# Recognition of a bacterial phosphatidylethanolamine-binding protein by a nanobody

The target is a bacterial phosphatidylethanolamine-binding protein. Its site consists mostly of glycine-rich loops bearing acidic, polar and hydrophobic side chains. Every structure and binding outcome described here is computed rather than measured.

Target sequence: MTIKSPAFEQNQSIPVLYTCEGDDINPSLVFSDIPENTKSLALIMSDPDAPRGTFTHWLIWNISPELTEIEENEWPEGAEQGLNDGGSLGYMGPCPGQGIHHYHFTLYALSKKLDVNSNIKKEGLEREIETCLIEKAELMGLYRRQN

Starting nanobody: QVQLQESGGGLVQAGGSLRLSCAASERILSFAAMGWFRQGPGKEREFAAAITIFYGKTYYADSVKGRFTISRDNDKNTVYLQMNSLKPDDTAVYYCAASLYNLGPKYREPKYADYWGQGTQVTVSS

Folding the sequences together gives this model.
Amino acid sequence: MTIKSPAFEQNQSIPVLYTCEGDDINPSLVFSDIPENTKSLALIMSDPDAPRGTFTHWLIWNISPELTEIEENEWPEGAEQGLNDGGSLGYMGPCPGQGIHHYHFTLYALSKKLDVNSNIKKEGLEREIETCLIEKAELMGLYRRQN
Amino acid sequence: QVQLQESGGGLVQAGGSLRLSCAASERILSFAAMGWFRQGPGKEREFAAAITIFYGKTYYADSVKGRFTISRDNDKNTVYLQMNSLKPDDTAVYYCAASLYNLGPKYREPKYADYWGQGTQVTVSS
Repeated sequence: MTIKSPAFEQNQSIPVLYTCEGDDINPSLVFSDIPENTKSLALIMSDPDAPRGTFTHWLIWNISPELTEIEENEWPEGAEQGLNDGGSLGYMGPCPGQGIHHYHFTLYALSKKLDVNSNIKKEGLEREIETCLIEKAELMGLYRRQN
Repeated sequence: QVQLQESGGGLVQAGGSLRLSCAASERILSFAAMGWFRQGPGKEREFAAAITIFYGKTYYADSVKGRFTISRDNDKNTVYLQMNSLKPDDTAVYYCAASLYNLGPKYREPKYADYWGQGTQVTVSS
């Protein structure tokens, strides 16, 4: 299983458009080689370099296993989004205080759909994922504030 | 249940100023963005201004840029629209709106707002 973005390569810079210095919208993400017994996908975007510990930027689950792409500034019909660490639902773009931060987009292939509340946080979602995980894959992008 | 309450509308002469307020019934940090739309006589509801709550990034319609300023006070759970150099064409019902999701440019489109206020009338006379 593979996760990529047409907007940036693995270990490369995330374009400004997807950050607090741009439009703060999700990049397009492309999924490949999803295990055939997959019933749903989940994705967690996180920054482990934040000064108060890992910052959760995006929680999304119940993505159709037949989906091959999340489009820019969209999320799939039927998918659910949880609270980011800014306190809102869905995607929150990179906005590092100092230095270069590493932003991890972790894709999870699951053997069932999840029945969880939209108020769930990263740790709760990870516990639910652990009960039904088939495979995971990761895309990592970099960002440093330009201003 | 989220409620948005507008205030500060009224009658003002052209060239004058008004300040609109939108108070939320819960913490505005629970929203990705809040903003203002307006509907003039015989017109469709149109975007005026928005602010993202966490980062404080502002968006303006071209028709109000430079004259209107949106701001927020997270401690008071309130968003403000300072309207200066008002024109008769600014006459409209002004609606506060809030979005749960980060939508970037889509904050300009009414269909992506999750909550609406009741509206407050602004009338600009010549």

Numbering runs sequentially along each chain, not by an antibody scheme. The 126-residue binder meets the site mainly through CDR2 and CDR3, and all edits are to the binder.

## L29→F and Y101→S

Binder L29, in CDR1, only grazes the target, while Y101, in CDR3, rests against target W75, Q81 and L89. With L29→F and Y101→S, the result is a predicted looser binder than the starting design.

F29 remains peripheral, and S101 reaches only target W75. Losing the broad aromatic surface is the likelier cause.

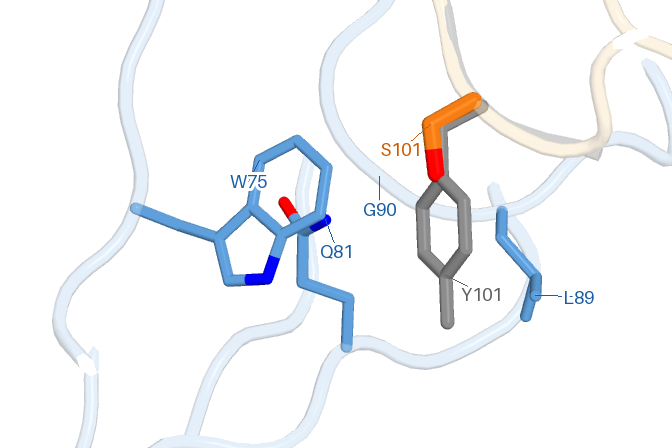
Y101→S is shown with target W75, Q81 and L89, the old side chain in gray, the new in orange and the target residues in blue. Throughout, dashed lines are the polar contacts of just the one model drawn; the text goes by what most predictions agree on, which may be fewer bonds.

## N102→K and L103→Y

In CDR3, N102 hydrogen-bonds to target D24 and Y91, while L103 lies against target W75 and bonds through its backbone to N73. Introduced together, N102→K and L103→Y are a large setback for predicted binding.

No reliable pose emerges. The larger side chains may not fit this closely bonded stretch, but their effects cannot be separated.

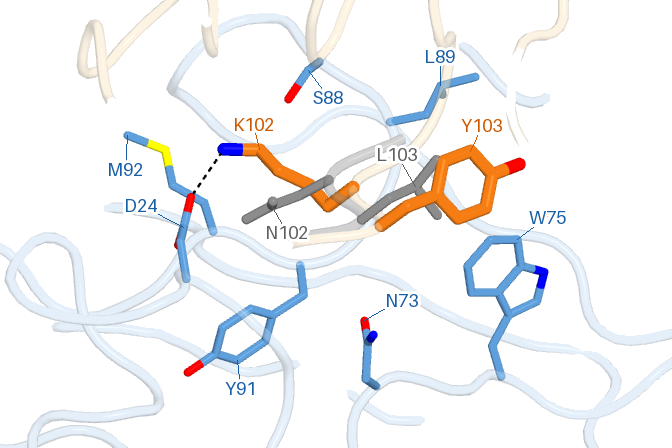
N102→K and L103→Y are shown with target D24, N73, W75 and Y91.

## Y55→F and Y101→D

Y55, in CDR2, contacts target C20, D24, M92 and C95 and hydrogen-bonds to the G93 backbone. Binder Y101 covers the patch around target W75. Set against the current lead, the Y55→F, Y101→D variant has far inferior predicted binding.

Its placement is uncertain. Removing a hydroxyl at 55 could hurt, as could putting a charge against a largely hydrophobic patch.

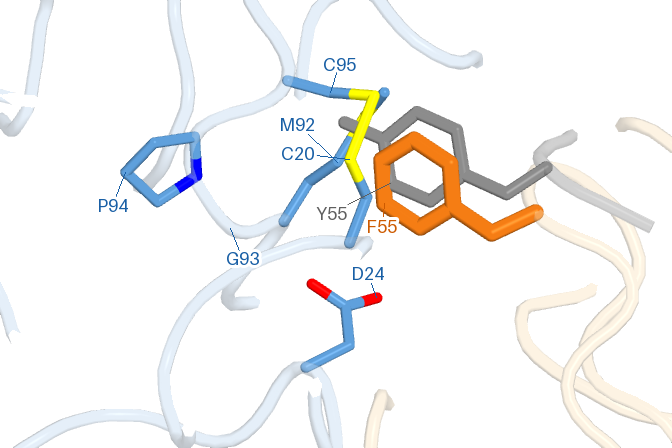
Y55→F is shown with target C20, D24, M92, G93 and C95.

## F54→V, Y55→R and Y59→W

In CDR2, F54 lies on target G86 and M92, Y55 adjoins target D24, and Y59 skims target G22 and D23. Together, F54→V, Y55→R and Y59→W yield a predicted tighter binder, which becomes the current lead.

R55 forms a salt bridge with target D24 and keeps the tyrosine's other partners. V54 retains only target M92, and W59 grazes D23. Binder L100 loses its hold on target L89, and binder N102 its bond to the target D24 side chain. Arginine, pairing a charged tip with a long nonpolar stem, plausibly outweighs these losses, though it is not tested alone.

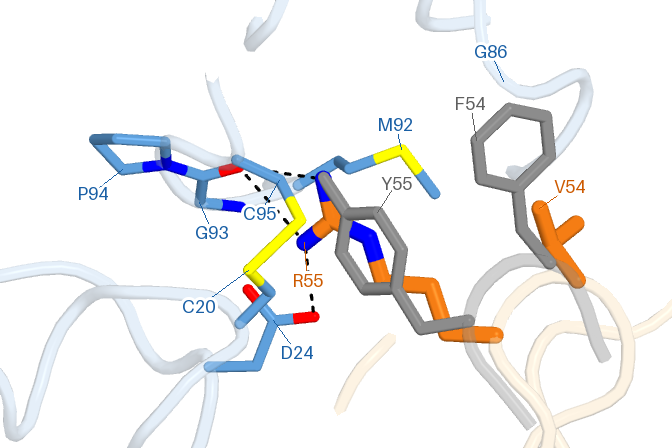
Y55→R and F54→V are shown with target C20, D24, G86, M92 and C95.

## P105→G and K106→P

In CDR3, P105 sits against target D23, while K106 hydrogen-bonds to the target N73 backbone and pairs with the charge of E74. In this binder, P105→G and K106→P are a major setback for modelled binding.

No dependable pose is found. Proline cannot form lysine's salt bridge, and moving the rigid residue probably reshapes the loop.

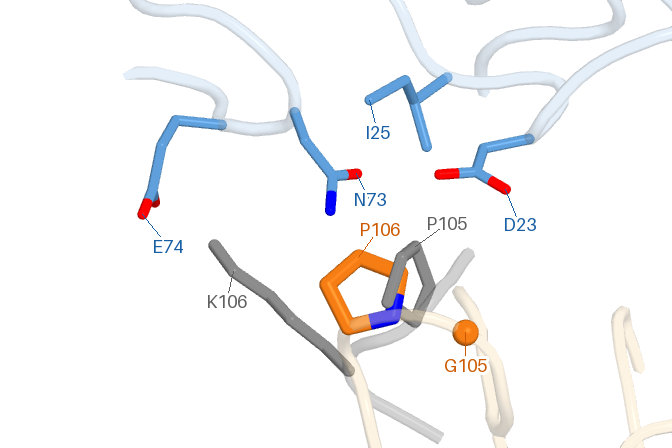
K106→P and P105→G, laid onto the earlier design's pose, are shown with target D23, N73 and E74.

## L103→G

Binder L103 touches target W75, and its backbone bonds to target N73. Compared with the current lead, the L103→G variant shows superior predicted binding and is carried forward.

G103 keeps the backbone bond but leaves target W75. Its neighbor N102 trades a hydrogen bond to the target D24 backbone for bonds to S88 and the L89 backbone. Glycine apparently gives the loop room or flexibility to settle differently.

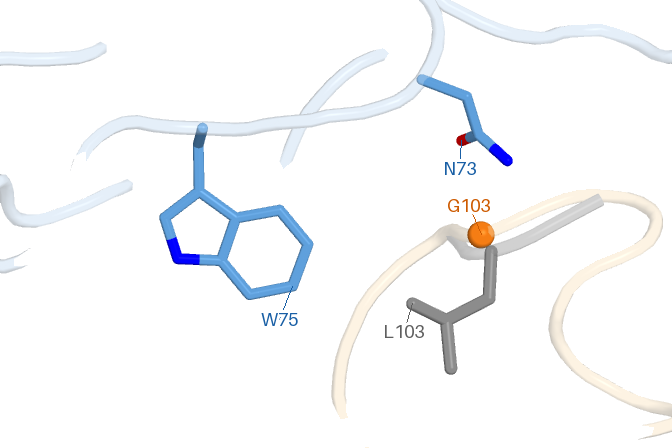
L103→G is shown with target N73 and W75.

## K57→F, N102→L and Y112→S

K57, in CDR2, hydrogen-bonds to the target G22 backbone. In CDR3, N102 bonds to target S88, L89 and Y91, and Y112 leans on target W75. Combining K57→F, N102→L and Y112→S gives a much looser binder in the prediction.

The pose is unresolved. Leucine cannot reproduce asparagine's side-chain hydrogen bonds, but any of these edits could contribute.

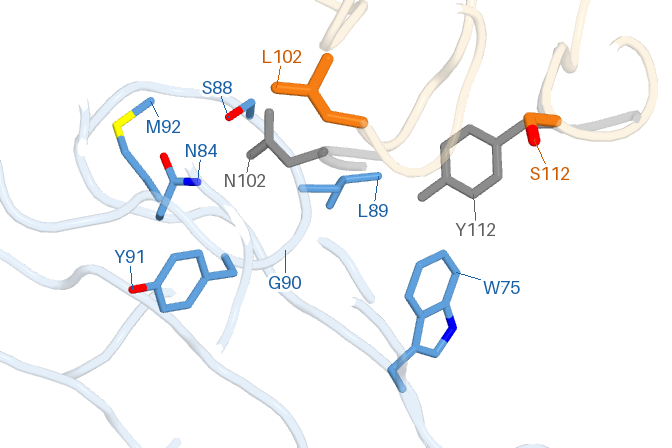
N102→L and Y112→S, laid onto the earlier design's pose, are shown with target W75, S88, L89 and Y91.

## L29→I and W59→Y

Binder L29 and W59 only brush target G87 and D23, respectively. Introduced here, L29→I and W59→Y are roughly neutral for predicted binding and are not kept.

Both replacements make the same glancing contacts, suggesting that the rim tolerates conservative changes.

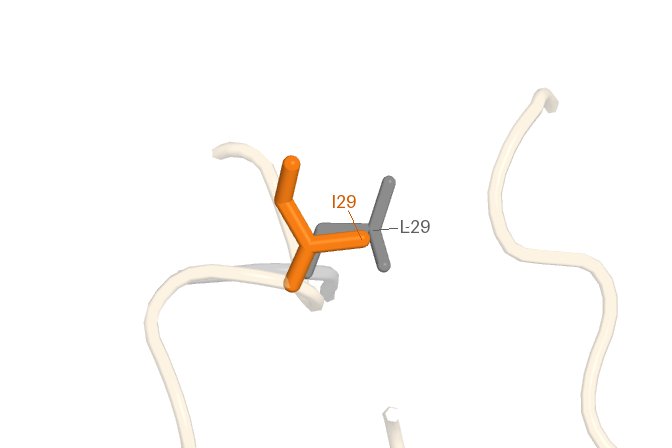
L29→I is shown with no target residue close enough to draw.

## L100→Y

L100, in CDR3, now scarcely reaches target L89. Set against the current lead, the L100→Y variant has markedly inferior computed binding.

Y100 does settle on target L89, but binder Y101 loses target Q81, and binder N102 loses its bond to target S88 and its backbone pairing with L89. The ring seems to gain its contact by displacing its neighbors.

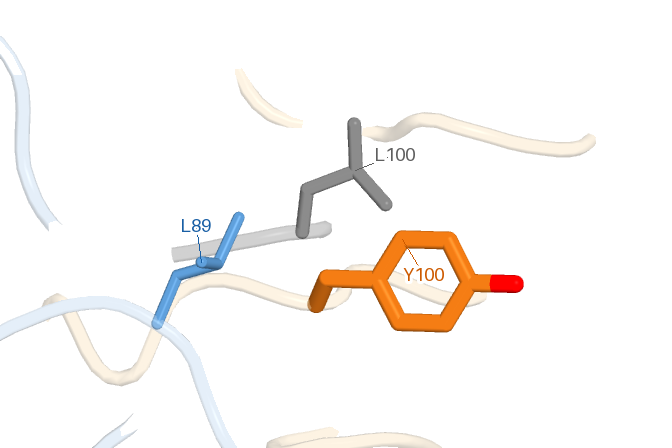
L100→Y is shown with target L89.

## L29→E and V54→F

Binder L29 grazes target G87, and V54 rests on target M92. With L29→E and V54→F, the result is a predicted tighter binder and the new current lead.

F54 again spans target G86 and M92, probably because a flat ring suits the backbone that glycine leaves exposed. E29 remains marginal, so its contacts reveal no contribution, though one is possible.

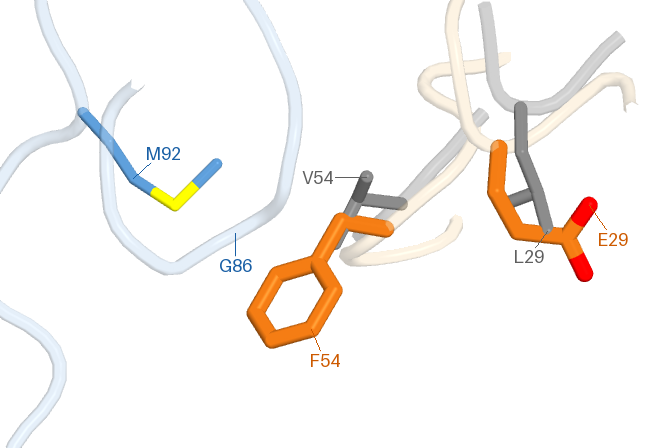
V54→F and L29→E are shown with target G86 and M92.

## F54→L and Y112→W

Binder F54 covers target G86 and M92, and Y112 meets target W75. Introduced together, F54→L and Y112→W are a setback for predicted binding.

Both replacements keep the same partners, so the contacts do not explain the decline.

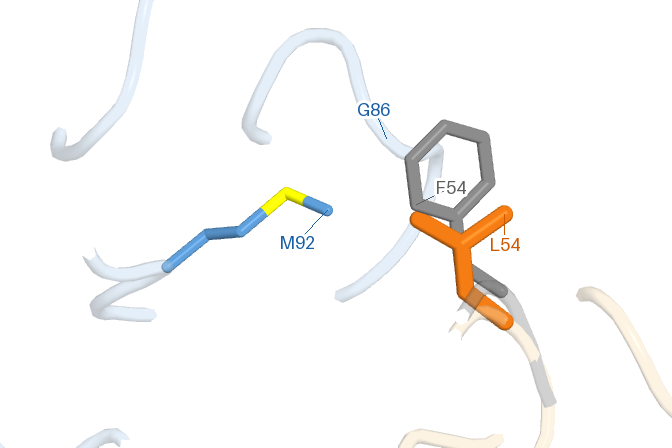
F54→L is shown with target G86 and M92.

## F31→V and G103→F

F31, in CDR1, skims target S88, while binder G103 bonds to target N73. Beside the current lead, the F31→V, G103→F variant shows far inferior modelled binding.

V31 stays peripheral. F103 gains target W75, but binder N102 abandons target S88 and L89 for the D24 backbone. This resembles the arrangement with leucine at 103, suggesting that bulk there is responsible.

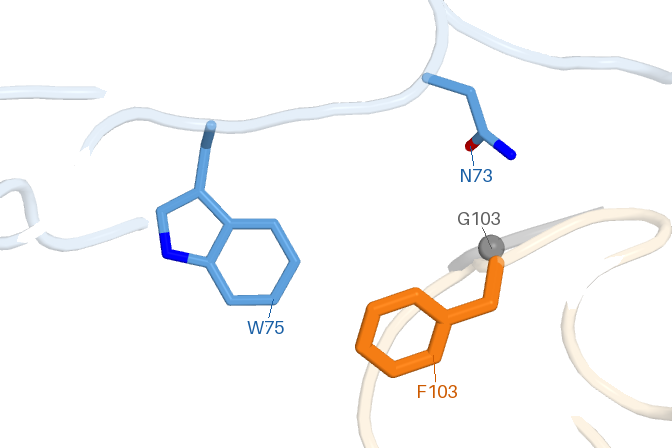
G103→F is shown with target N73 and W75.

## F54→E and K106→N

Binder F54 lies over target G86 and M92, and K106 engages target N73 and E74. Together, F54→E and K106→N produce a binder expected to be much looser.

It cannot be placed reliably. Glutamate probably suits the nonpolar patch poorly, and asparagine lacks the charge to pair with target E74.

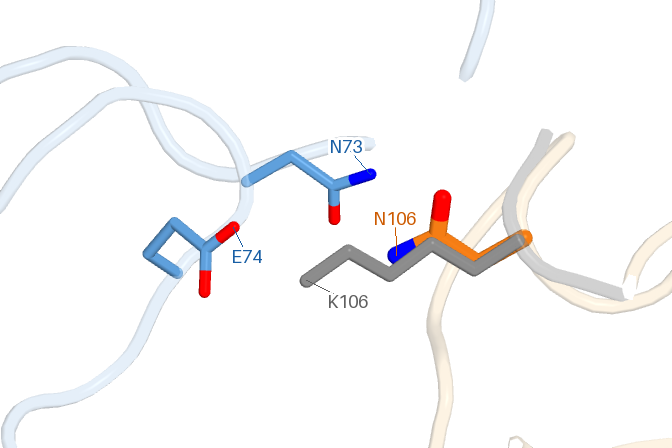
K106→N, laid onto the earlier design's pose, is shown with target N73 and E74.

## S30→N and Y101→G

S30, in CDR1, brushes target G87, whereas binder Y101 spans target W75, Q81 and L89. In this binder, S30→N and Y101→G are a severe setback for computed binding.

No trustworthy pose results. The missing ring is the likelier cause, since variants with serine or aspartate at 101 also decline.

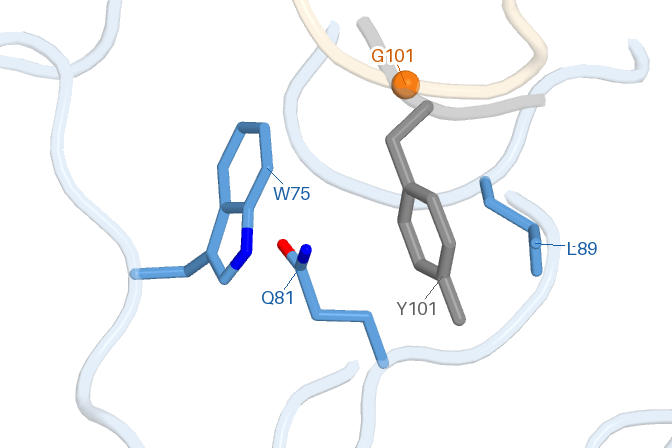
Y101→G is shown with target W75, Q81 and L89.

## E29→L, R55→Y and G103→L

Binder E29 grazes target G87, R55 pairs with target D24, and G103 bonds to target N73. Set against the current lead, the E29→L, R55→Y, G103→L variant, which restores these starting residues, has far inferior predicted binding.

L29 stays marginal and Y55 forms no salt bridge. L103 regains target W75, while binder N102 returns from target S88 and L89 to D24. The lost charge pair and rearranged hydrogen bonds probably both matter.

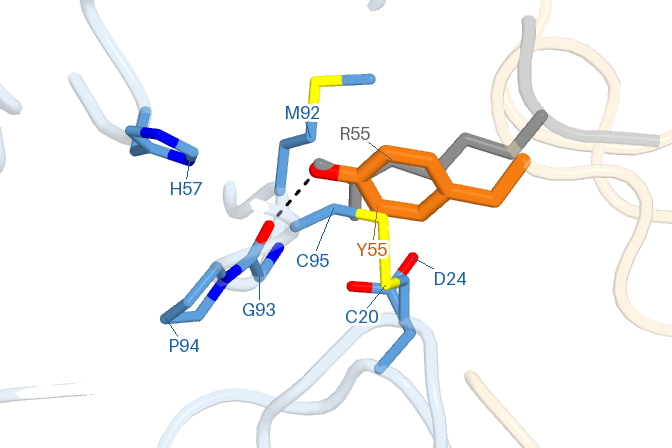
R55→Y is shown with target C20, D24, H57, M92 and C95.

## What the target asks of a binder

The best design overall carries L29→E, Y55→R, Y59→W and L103→G. Its interface is confidently modelled, and its predicted binding far surpasses that of the start.

Final nanobody: QVQLQESGGGLVQAGGSLRLSCAASERIESFAAMGWFRQGPGKEREFAAAITIFRGKTWYADSVKGRFTISRDNDKNTVYLQMNSLKPDDTAVYYCAASLYNGGPKYREPKYADYWGQGTQVTVSS

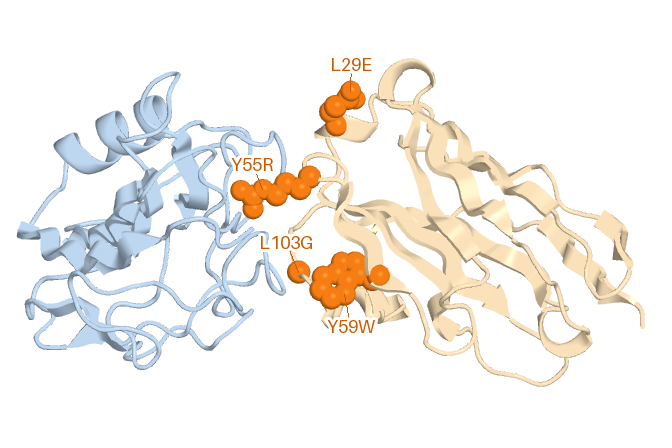
The final complex is shown with the target in pale blue, the binder in pale orange and side chains that differ from the start as orange spheres.

In CDR2, the predictions favor phenylalanine at 54 over target G86 and M92, arginine at 55 beside target D24, and lysine at 57 reaching the target G22 backbone. In CDR3, they favor tyrosines at 101 and 112 against target W75, asparagine at 102 bonding to target S88, L89 and Y91, and glycine at 103. Proline at 105 meets target D23, and lysine at 106 complements target E74. Only positions 100 and 103 are tested alone, so the other preferences are inferred from combined edits and contacts.

Conservative changes at binder positions 29 and 59 appear tolerated. The predictions disfavor removing the ring at 101, placing acids at 54 or 101, and giving up either salt bridge. They also disfavor added bulk at 100 or 103, where a new contact comes at the expense of the hydrogen bonds made by binder N102.